# A minibinder along the edge of a pentapeptide repeat protein

The starting design is a 94-residue minibinder set against a pentapeptide repeat-containing protein from Acidihalobacter.

Target: MTTTSGTDSEQEDPCELLGQHRIEEFNAYRAAGKPCRVAGKDLHAMDLRKVDVGGVDFSDCRLDRANLCGLDMRSCVLEGATLRDALIERTYFPEGLDAAEIELSLNYGTRLRMRR

Starting design: GRIAVFINPSEAASGSVSREDLARIERFAREAAEGRGPVPIVAYTGSDDVPAVVLIFRADRDPSLTPESLKQLLADRLAARGLSERFDVVIREN

Predicted structure:
């Protein structure tokens, strides 16, 4: 339980924390072991390098121009996410992504398709 | 646009990829990013056991950069480092 003020915990949507660039609060939520679904959020142009991404579901997220450099995303879900012009130097992508999917999304913002 | 190129263990080296092979190909990728000529962004995919190096080149301002020319360039660089028997250059539509 994480109530801290006169407001109910209903205002602490973890998807909204990350979308509002409140990275430290998002990471604190993750460290408390709480479930985390970030699917369908617009995270474009965000610097995600300090985000605890392990196991995060980024399905259908817009990651265009996001900074993903150095992140280990092998345990993430990226189905339907877009990467147009994302920064991906030294990024580790999930096994199910082909180079062609990554190339097309970087160039045109196509939705990633993951294999099993 | 960008052109993504995989460097995978060759069919002749099928079976297993040693830690030494991984270290050699990762060093190759780092040196390509620091070398002369077209400079790629380096990323990775695959598992810890069978990693693939992804080299991503910006080709929008250099008409000499095509999938075919990059495949040849990288194949030549692998051969120069004695890696061509262990690794192949793979481009999209494989």
């Amino acid at each position: 339980m994480t109530t801290t003020s006169g407001t109910d915990s209903e205002q602490e949507d973890p998807c909204e924390l990350l979308g509002q660039h409140r990275i430290e609060e998002f990471n604190a939520y993750r460290a408390a072991g709480k479930p985390c679904r970030v699917a369908g959020k617009d995270l474009h142009a965000m610097d995600l390098r300090k985000v605890d991404v392990g196991g995060v579901d980024f399905s259908d997220c817009r990651l265009d121009r996001a900074n993903l450099c150095g992140l280990d995303m092998r345990s993430c879900v990226l189905e339907g996410a877009t990467l147009r012009d994302a920064l991906i130097e030294r990024t580790y992508f999930p096994e199910g992504l082909d180079a062609a999917e990554i190339e097309l999304s970087l160039n045109y913002g196509t939705r990633l398709r993951m294999r099993r | 646009g960008r052109i993504a190129v995989f460097i995978n263990p060759s069919e002749a080296a099928s079976g297993s990829v040693s830690r030494e092979d991984l270290a050699r190909i990762e060093r190759f990728a780092r040196e390509a990013a620091e070398g002369r000529g077209p400079v790629p962004i380096v990323a990775y995919t695959g598992s810890d056991d069978v990693p693939a190096v992804v080299l991503i080149f910006r080709a929008d301002r250099d008409p000499s950069l095509t999938p075919e020319s990059l495949k040849q360039l990288l194949a030549d660089r692998l051969a120069a480092r004695g890696l061509s028997e262990r690794f192949d250059v793979v481009i999209r539509e494989n």

The binder's second strand pairs with the target, with V42 and Y44 making backbone hydrogen bonds to target R90, T91 and F93. Binder A4, F6 and R92 lean on the target helix around A99 and E103. At the margins, binder R2 and D48 form salt bridges with target D85 and R74.

All structures and outcomes here come from computation, and none from an assay. Each variant is compared with the parent sequence, the best design up to that point.

## Facing the target helix

With T45I/V54I, binding would probably improve. T45 hydrogen-bonds to the backbone of target P94 and L97, whereas I45 rests against target A99 and I102. I54 reaches target A99, where valine made no lasting contact, and binder G46 gains a backbone bond to target F93. This greasy patch seems to suit the added hydrocarbon, and both changes stay.

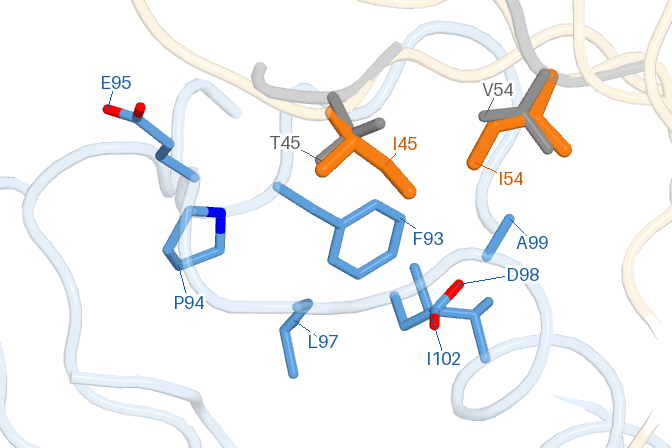
T45I/V54I near target A99 and I102, with old side chains in gray, new ones in orange and target residues in blue. Here and below, any dashes link polar atoms that lie close in one sampled model; the text follows the consensus of the predictions, so the two can differ.

Binding-wise, the I45A/I56A variant is predicted to be severely impaired, and no reliable complex emerges. In the parent, I45 covers target A99 and I102, and I56 meets target I88. Two methyl groups probably leave that surface poorly filled.

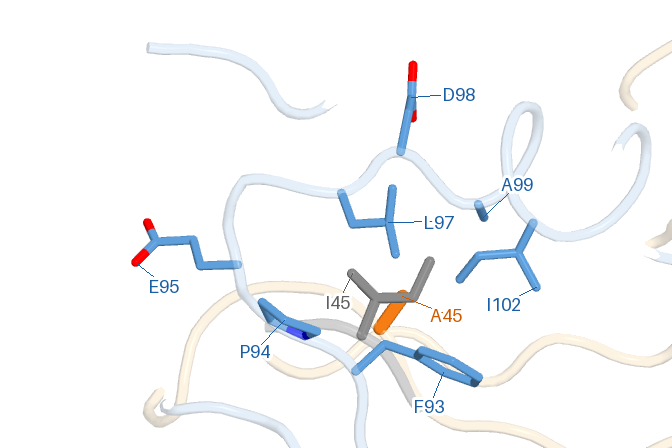
I45A beside target F93, A99 and I102.

F6V/P38L may make the binder more potent than the parent sequence. Valine only grazes target A99, which phenylalanine pressed against, and position 38 stays off the target. Elsewhere, binder R30 gains a salt bridge to target E89, while also nearing the like-charged target R90. The changed residues' own contacts don't explain the gain, but both are carried forward.

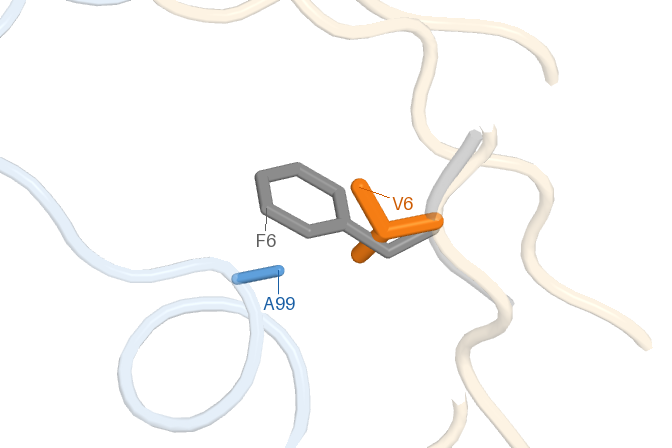
F6V beside target A99.

## Around target I88 and L106

If R30A/I56L were introduced, binding would probably weaken. Alanine gives up the salt bridge to target E89. L56 brushes target I88 and L106 much as isoleucine did, and now E103 too, while binder R2 loses its hydrogen bonds to target L106 and N107. The parent stands.

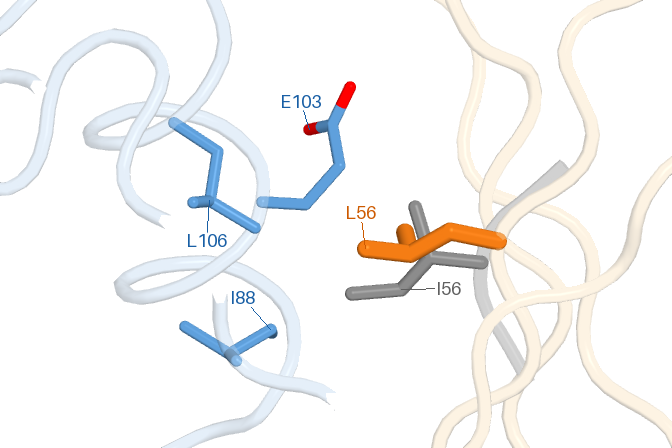
I56L among target I88, E103 and L106.

The I56L/S69R variant is also modelled as a weaker binder and is dropped. Position 69 is clear of the target either way. L56 shifts from target I88 and L106 onto E103, binder R92 leaves target A100, and R2 loses the same hydrogen bonds. That repeat suggests leucine's different branching unsettles this corner, though I56L is never tested alone.

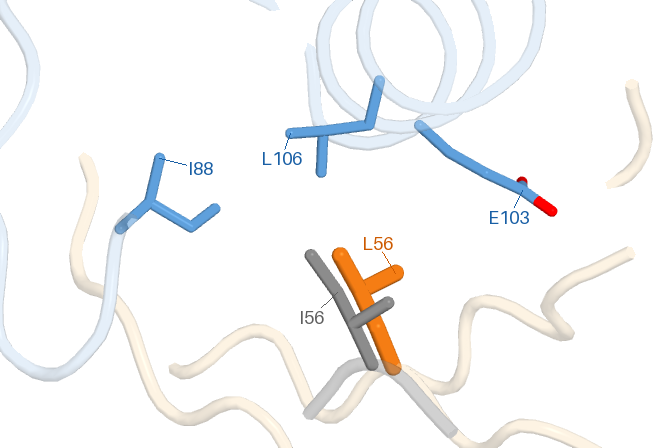
I56L with target I88, E103 and L106 drawn.

## The paired strand and the turn beyond it

I41R/V42I/I45D may leave the binder far less potent, with no dependable placement on the target. In the parent, I41 lies against target I88, V42 supplies backbone pairing, and I45 touches target E95, A99 and I102. Charges at two hydrophobic contacts are a plausible cause, particularly an aspartate near a glutamate.

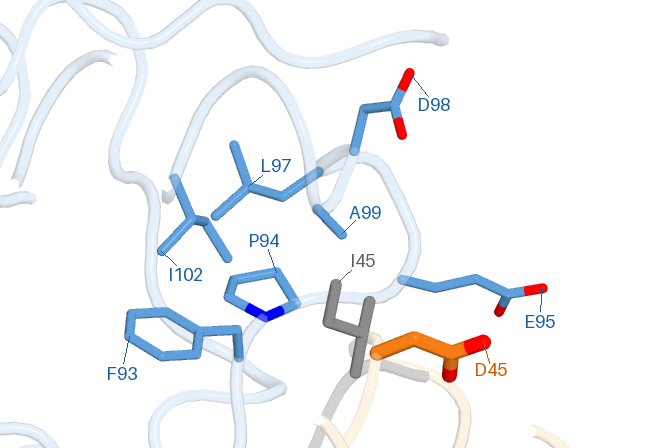
I45D, overlaid on the parent's pose, near target E95, A99 and I102.

If I41V/I45Y/G46Q were adopted, binding would probably suffer badly. The prediction cannot settle on a complex. Valine shortens the side chain facing target I88, tyrosine adds bulk at 45, and glutamine adds a side chain where G46 pairs with target F93. Crowding along the strand is one possible reading.

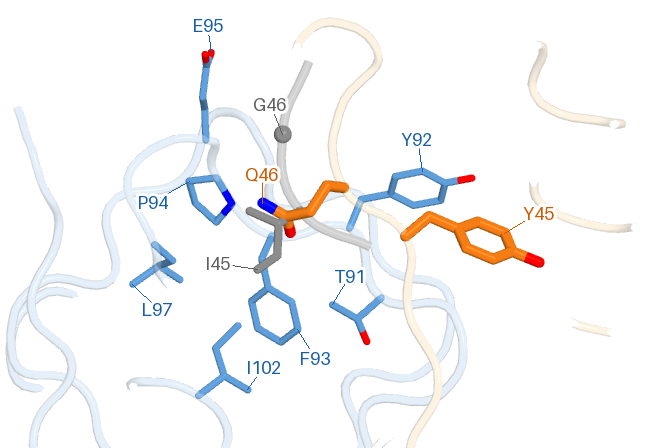
I45Y/G46Q, overlaid on the parent's pose, along target Y92, F93 and P94.

For binding, the P51L/P67A/S84A variant is predicted to be an improvement. Proline only skims target Y92, while leucine sits firmly against the ring. Positions 67 and 84 have no lasting contact before or after, so L51 is the visible candidate, though effects within the binder could contribute. All three changes enter the parent sequence.

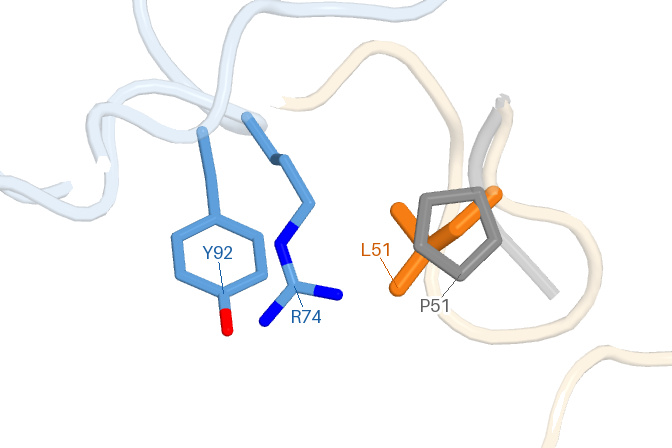
P51L near target Y92 and R74.

R30K/A43M/Y44F is expected to make the binder much less potent, and it yields no trustworthy pose. The changes look mild, but they alter the salt-bridge partner of target E89, enlarge the alanine facing target F93, and remove a hydroxyl from the ring lying on target R90 and Y92. Their effects can't be separated.

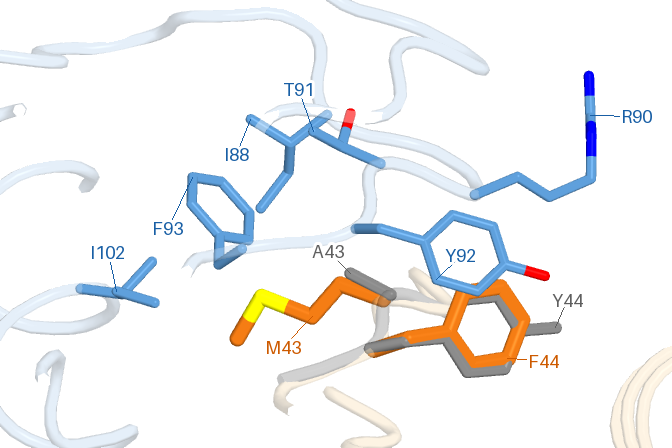
Y44F/A43M beside target R90, Y92 and F93.

With R27A/L51S/R77Q, binding would probably strengthen. Serine trades leucine's contact with target Y92 for a hydrogen bond to target E95, and binder V50 takes over at Y92. Binder S47 and D48 gain backbone hydrogen bonds to target R74, although D48 loses its salt bridge there. Positions 27 and 77 remain off the interface. A small polar residue may let this turn settle differently, and all three changes are kept.

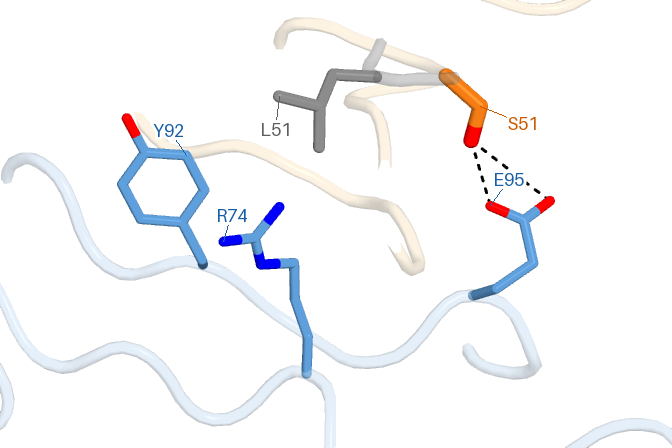
L51S near target R74, Y92 and E95.

In binding, the V6E/Y44A variant is computed to be badly impaired, with no convincing complex. Y44 normally lays its ring over target R90 and Y92. Alanine could still make the backbone bonds but cannot supply that surface. Meanwhile, glutamate puts a charge where V6 grazed target A99.

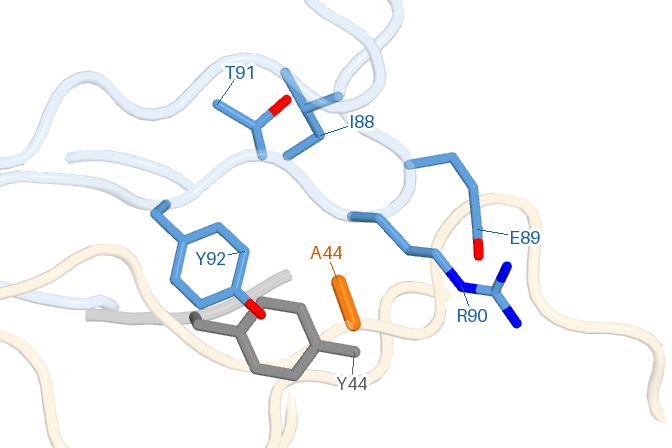
Y44A, overlaid on the parent's pose, beside target R90, T91 and Y92.

## The first strand and the flanking charges

R2S/A4H/R30N may render the binder far less potent than the parent sequence. R2 bridges to target D85 and hydrogen-bonds to target L106 and N107, but serine merely brushes E103 and N107. H4 replaces alanine's snug fit on target E103 with glancing contacts, and N30 loses target E89. Binder I45 and I56 also slip off target E95 and I88, suggesting a general loosening.

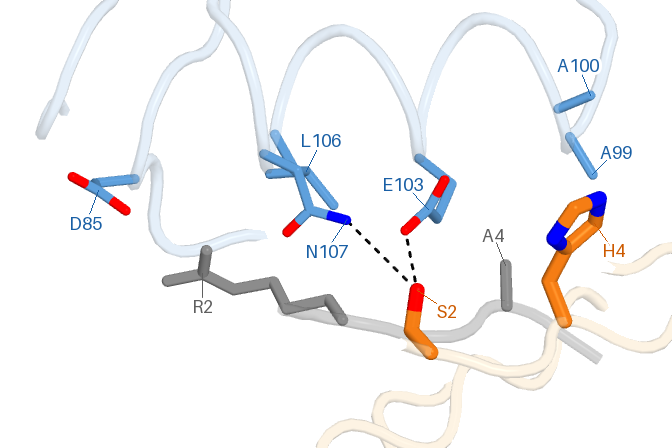
R2S/A4H near target D85, E103, L106 and N107.

If V6A/V42M/R92E were made, binding would probably be heavily compromised. No credible arrangement is found. Binder R92 lies along target A100, E103 and L104 and forms a salt bridge with E103, so glutamate would turn attraction into repulsion. Methionine may also disturb the pairing of V42 with target R90, and alanine trims an already faint contact with target A99.

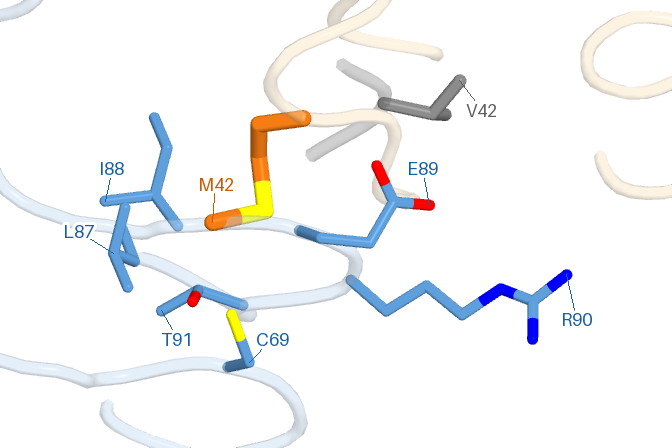
V42M, overlaid on the parent's pose, near target I88, E89 and R90.

The R2I/A59L variant shows a large drop in predicted binding. Isoleucine still touches target L106 and keeps the backbone bond to target N107. It loses the salt bridge to target D85 and the hydrogen bond to the L106 backbone, which hydrocarbon cannot replace. That is the likelier cause, though L59, away from the target, could affect the fold.

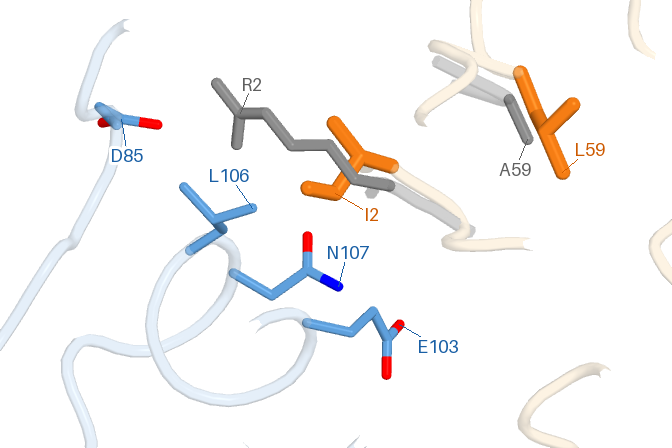
R2I/A59L, with target D85, L106 and N107 drawn.

A4G/A43M/I54A may make the binder much less potent. M43 reaches beyond target F93 to I88 and I102, but G4 and A54 retain only faint contact with target E103 and A99. Binder R2 also loses some of its hold on target D85, L106 and N107. Extra bulk in one spot apparently fails to offset trimming elsewhere, and may itself shift the fit.

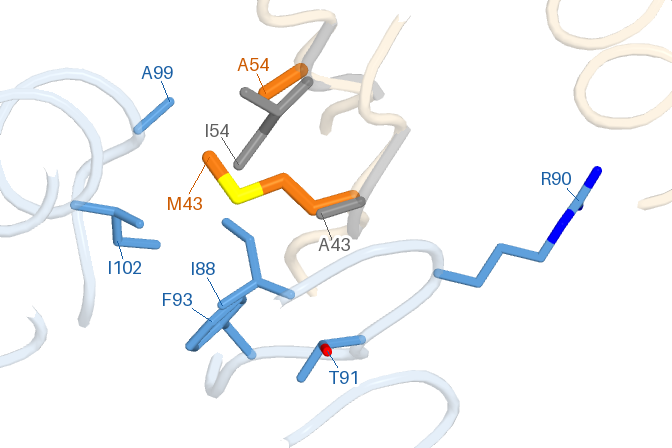
A43M/I54A near target I88, F93, A99 and I102.

With R2I/E26R/D48Y, binding would probably fall sharply, and the binder's position becomes uncertain. Besides removing the arginine that bridges to target D85, this reverses E26, which pairs with target R90 despite lying near target E89. Tyrosine also adds bulk where the D48 backbone bonds to target R74.

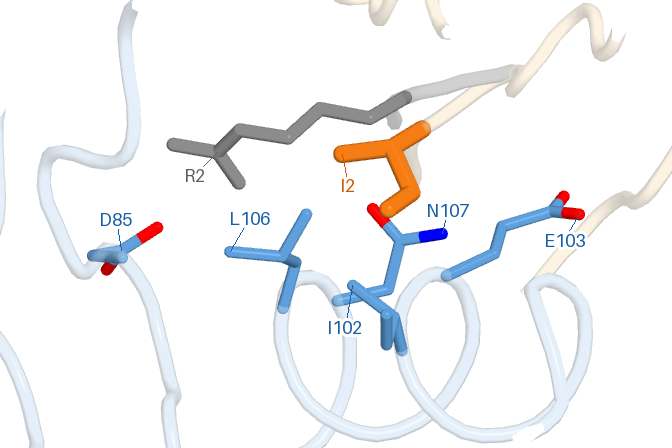
R2I, overlaid on the parent's pose, near target D85, L106 and N107.

## Around target Y92 and E95

Binding of the I45Y/S47Y variant is predicted to be greatly impaired. Y45 contacts target F93 in place of E95 and A99, and Y47 lies on target E95 instead of bonding to R74. Binder G46 and S51 both lose hydrogen bonds to E95, and R2 sits less closely on target D85. The two rings seem to displace the turn's polar network.

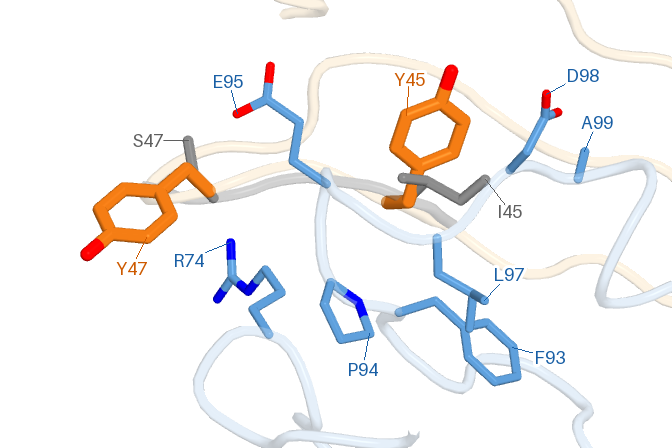
I45Y/S47Y near target R74, F93, E95 and A99.

Y44Q/I56K may leave the binder far less potent, and the modelled complex is unreliable. Glutamine lacks the flat ring that covers target R90 and Y92, while lysine brings a charge to the spot facing target I88. Either could be costly.

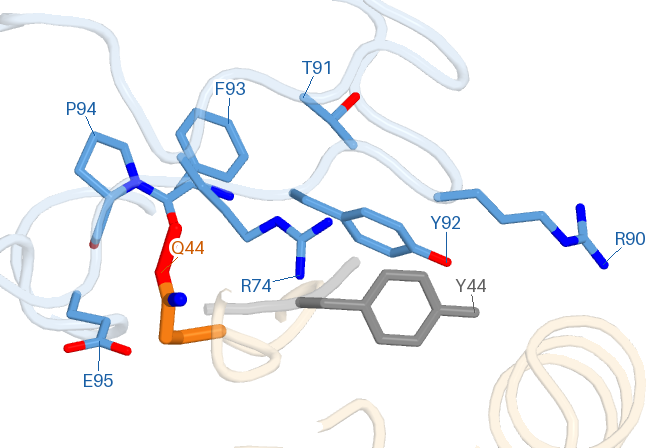
Y44Q beside target R90, Y92 and F93.

If R30M/D48N/S51R were introduced, binding would probably be much weaker. Locally it looks attractive: R51 replaces serine's hydrogen bond with a salt bridge and a bond to the backbone of target E95, binder S47 also engages E95, and N48 keeps the backbone bond to target R74. However, M30 loses target E89, binder R92 loses its salt bridge to target E103, and R2 loosens against target D85. These losses may outweigh the gains.

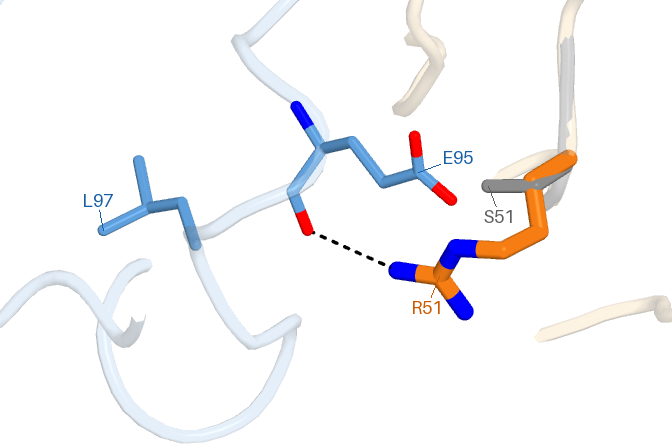
S51R beside target E95 and L97.

## The whole interface

The best design is the R27A/L51S/R77Q variant. Relative to the start it carries F6V/R27A/P38L/T45I/P51S/V54I/P67A/R77Q/S84A. It is predicted to bind far better, with a confidently modelled interface.

Final design: GRIAVVINPSEAASGSVSREDLARIEAFAREAAEGRGLVPIVAYIGSDDVSAVILIFRADRDPSLTAESLKQLLADQLAARGLAERFDVVIREN

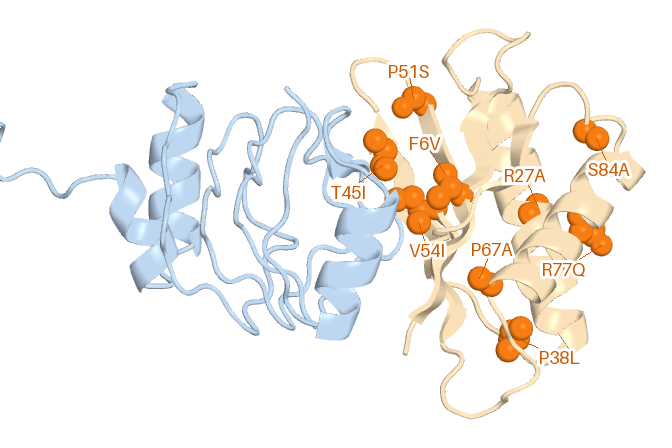
The final complex, with the target in pale blue, the binder in pale orange and side chains that differ from the start as orange spheres.

Every variant combines changes, so single-position preferences are inferences. The predictions favor a binder strand that pairs with target E89 through E95, using V42, Y44 and G46. They favor tyrosine at 44 over target R90 and Y92, alanine at 4 and 43, and isoleucines at 41 and 56 for target I88 and at 45 and 54 for target A99.

Around that core, they favor complementary charges: binder R2 for target D85, E26 for R90, R30 for E89 and R92 for E103. In the turn, small S47 and S51 accompany hydrogen bonds to target R74 and E95. The things to avoid are charging or shrinking the hydrophobic contacts, leucine at 56, bulky additions at 43 and from 45 to 48, and removing or reversing the flanking charges.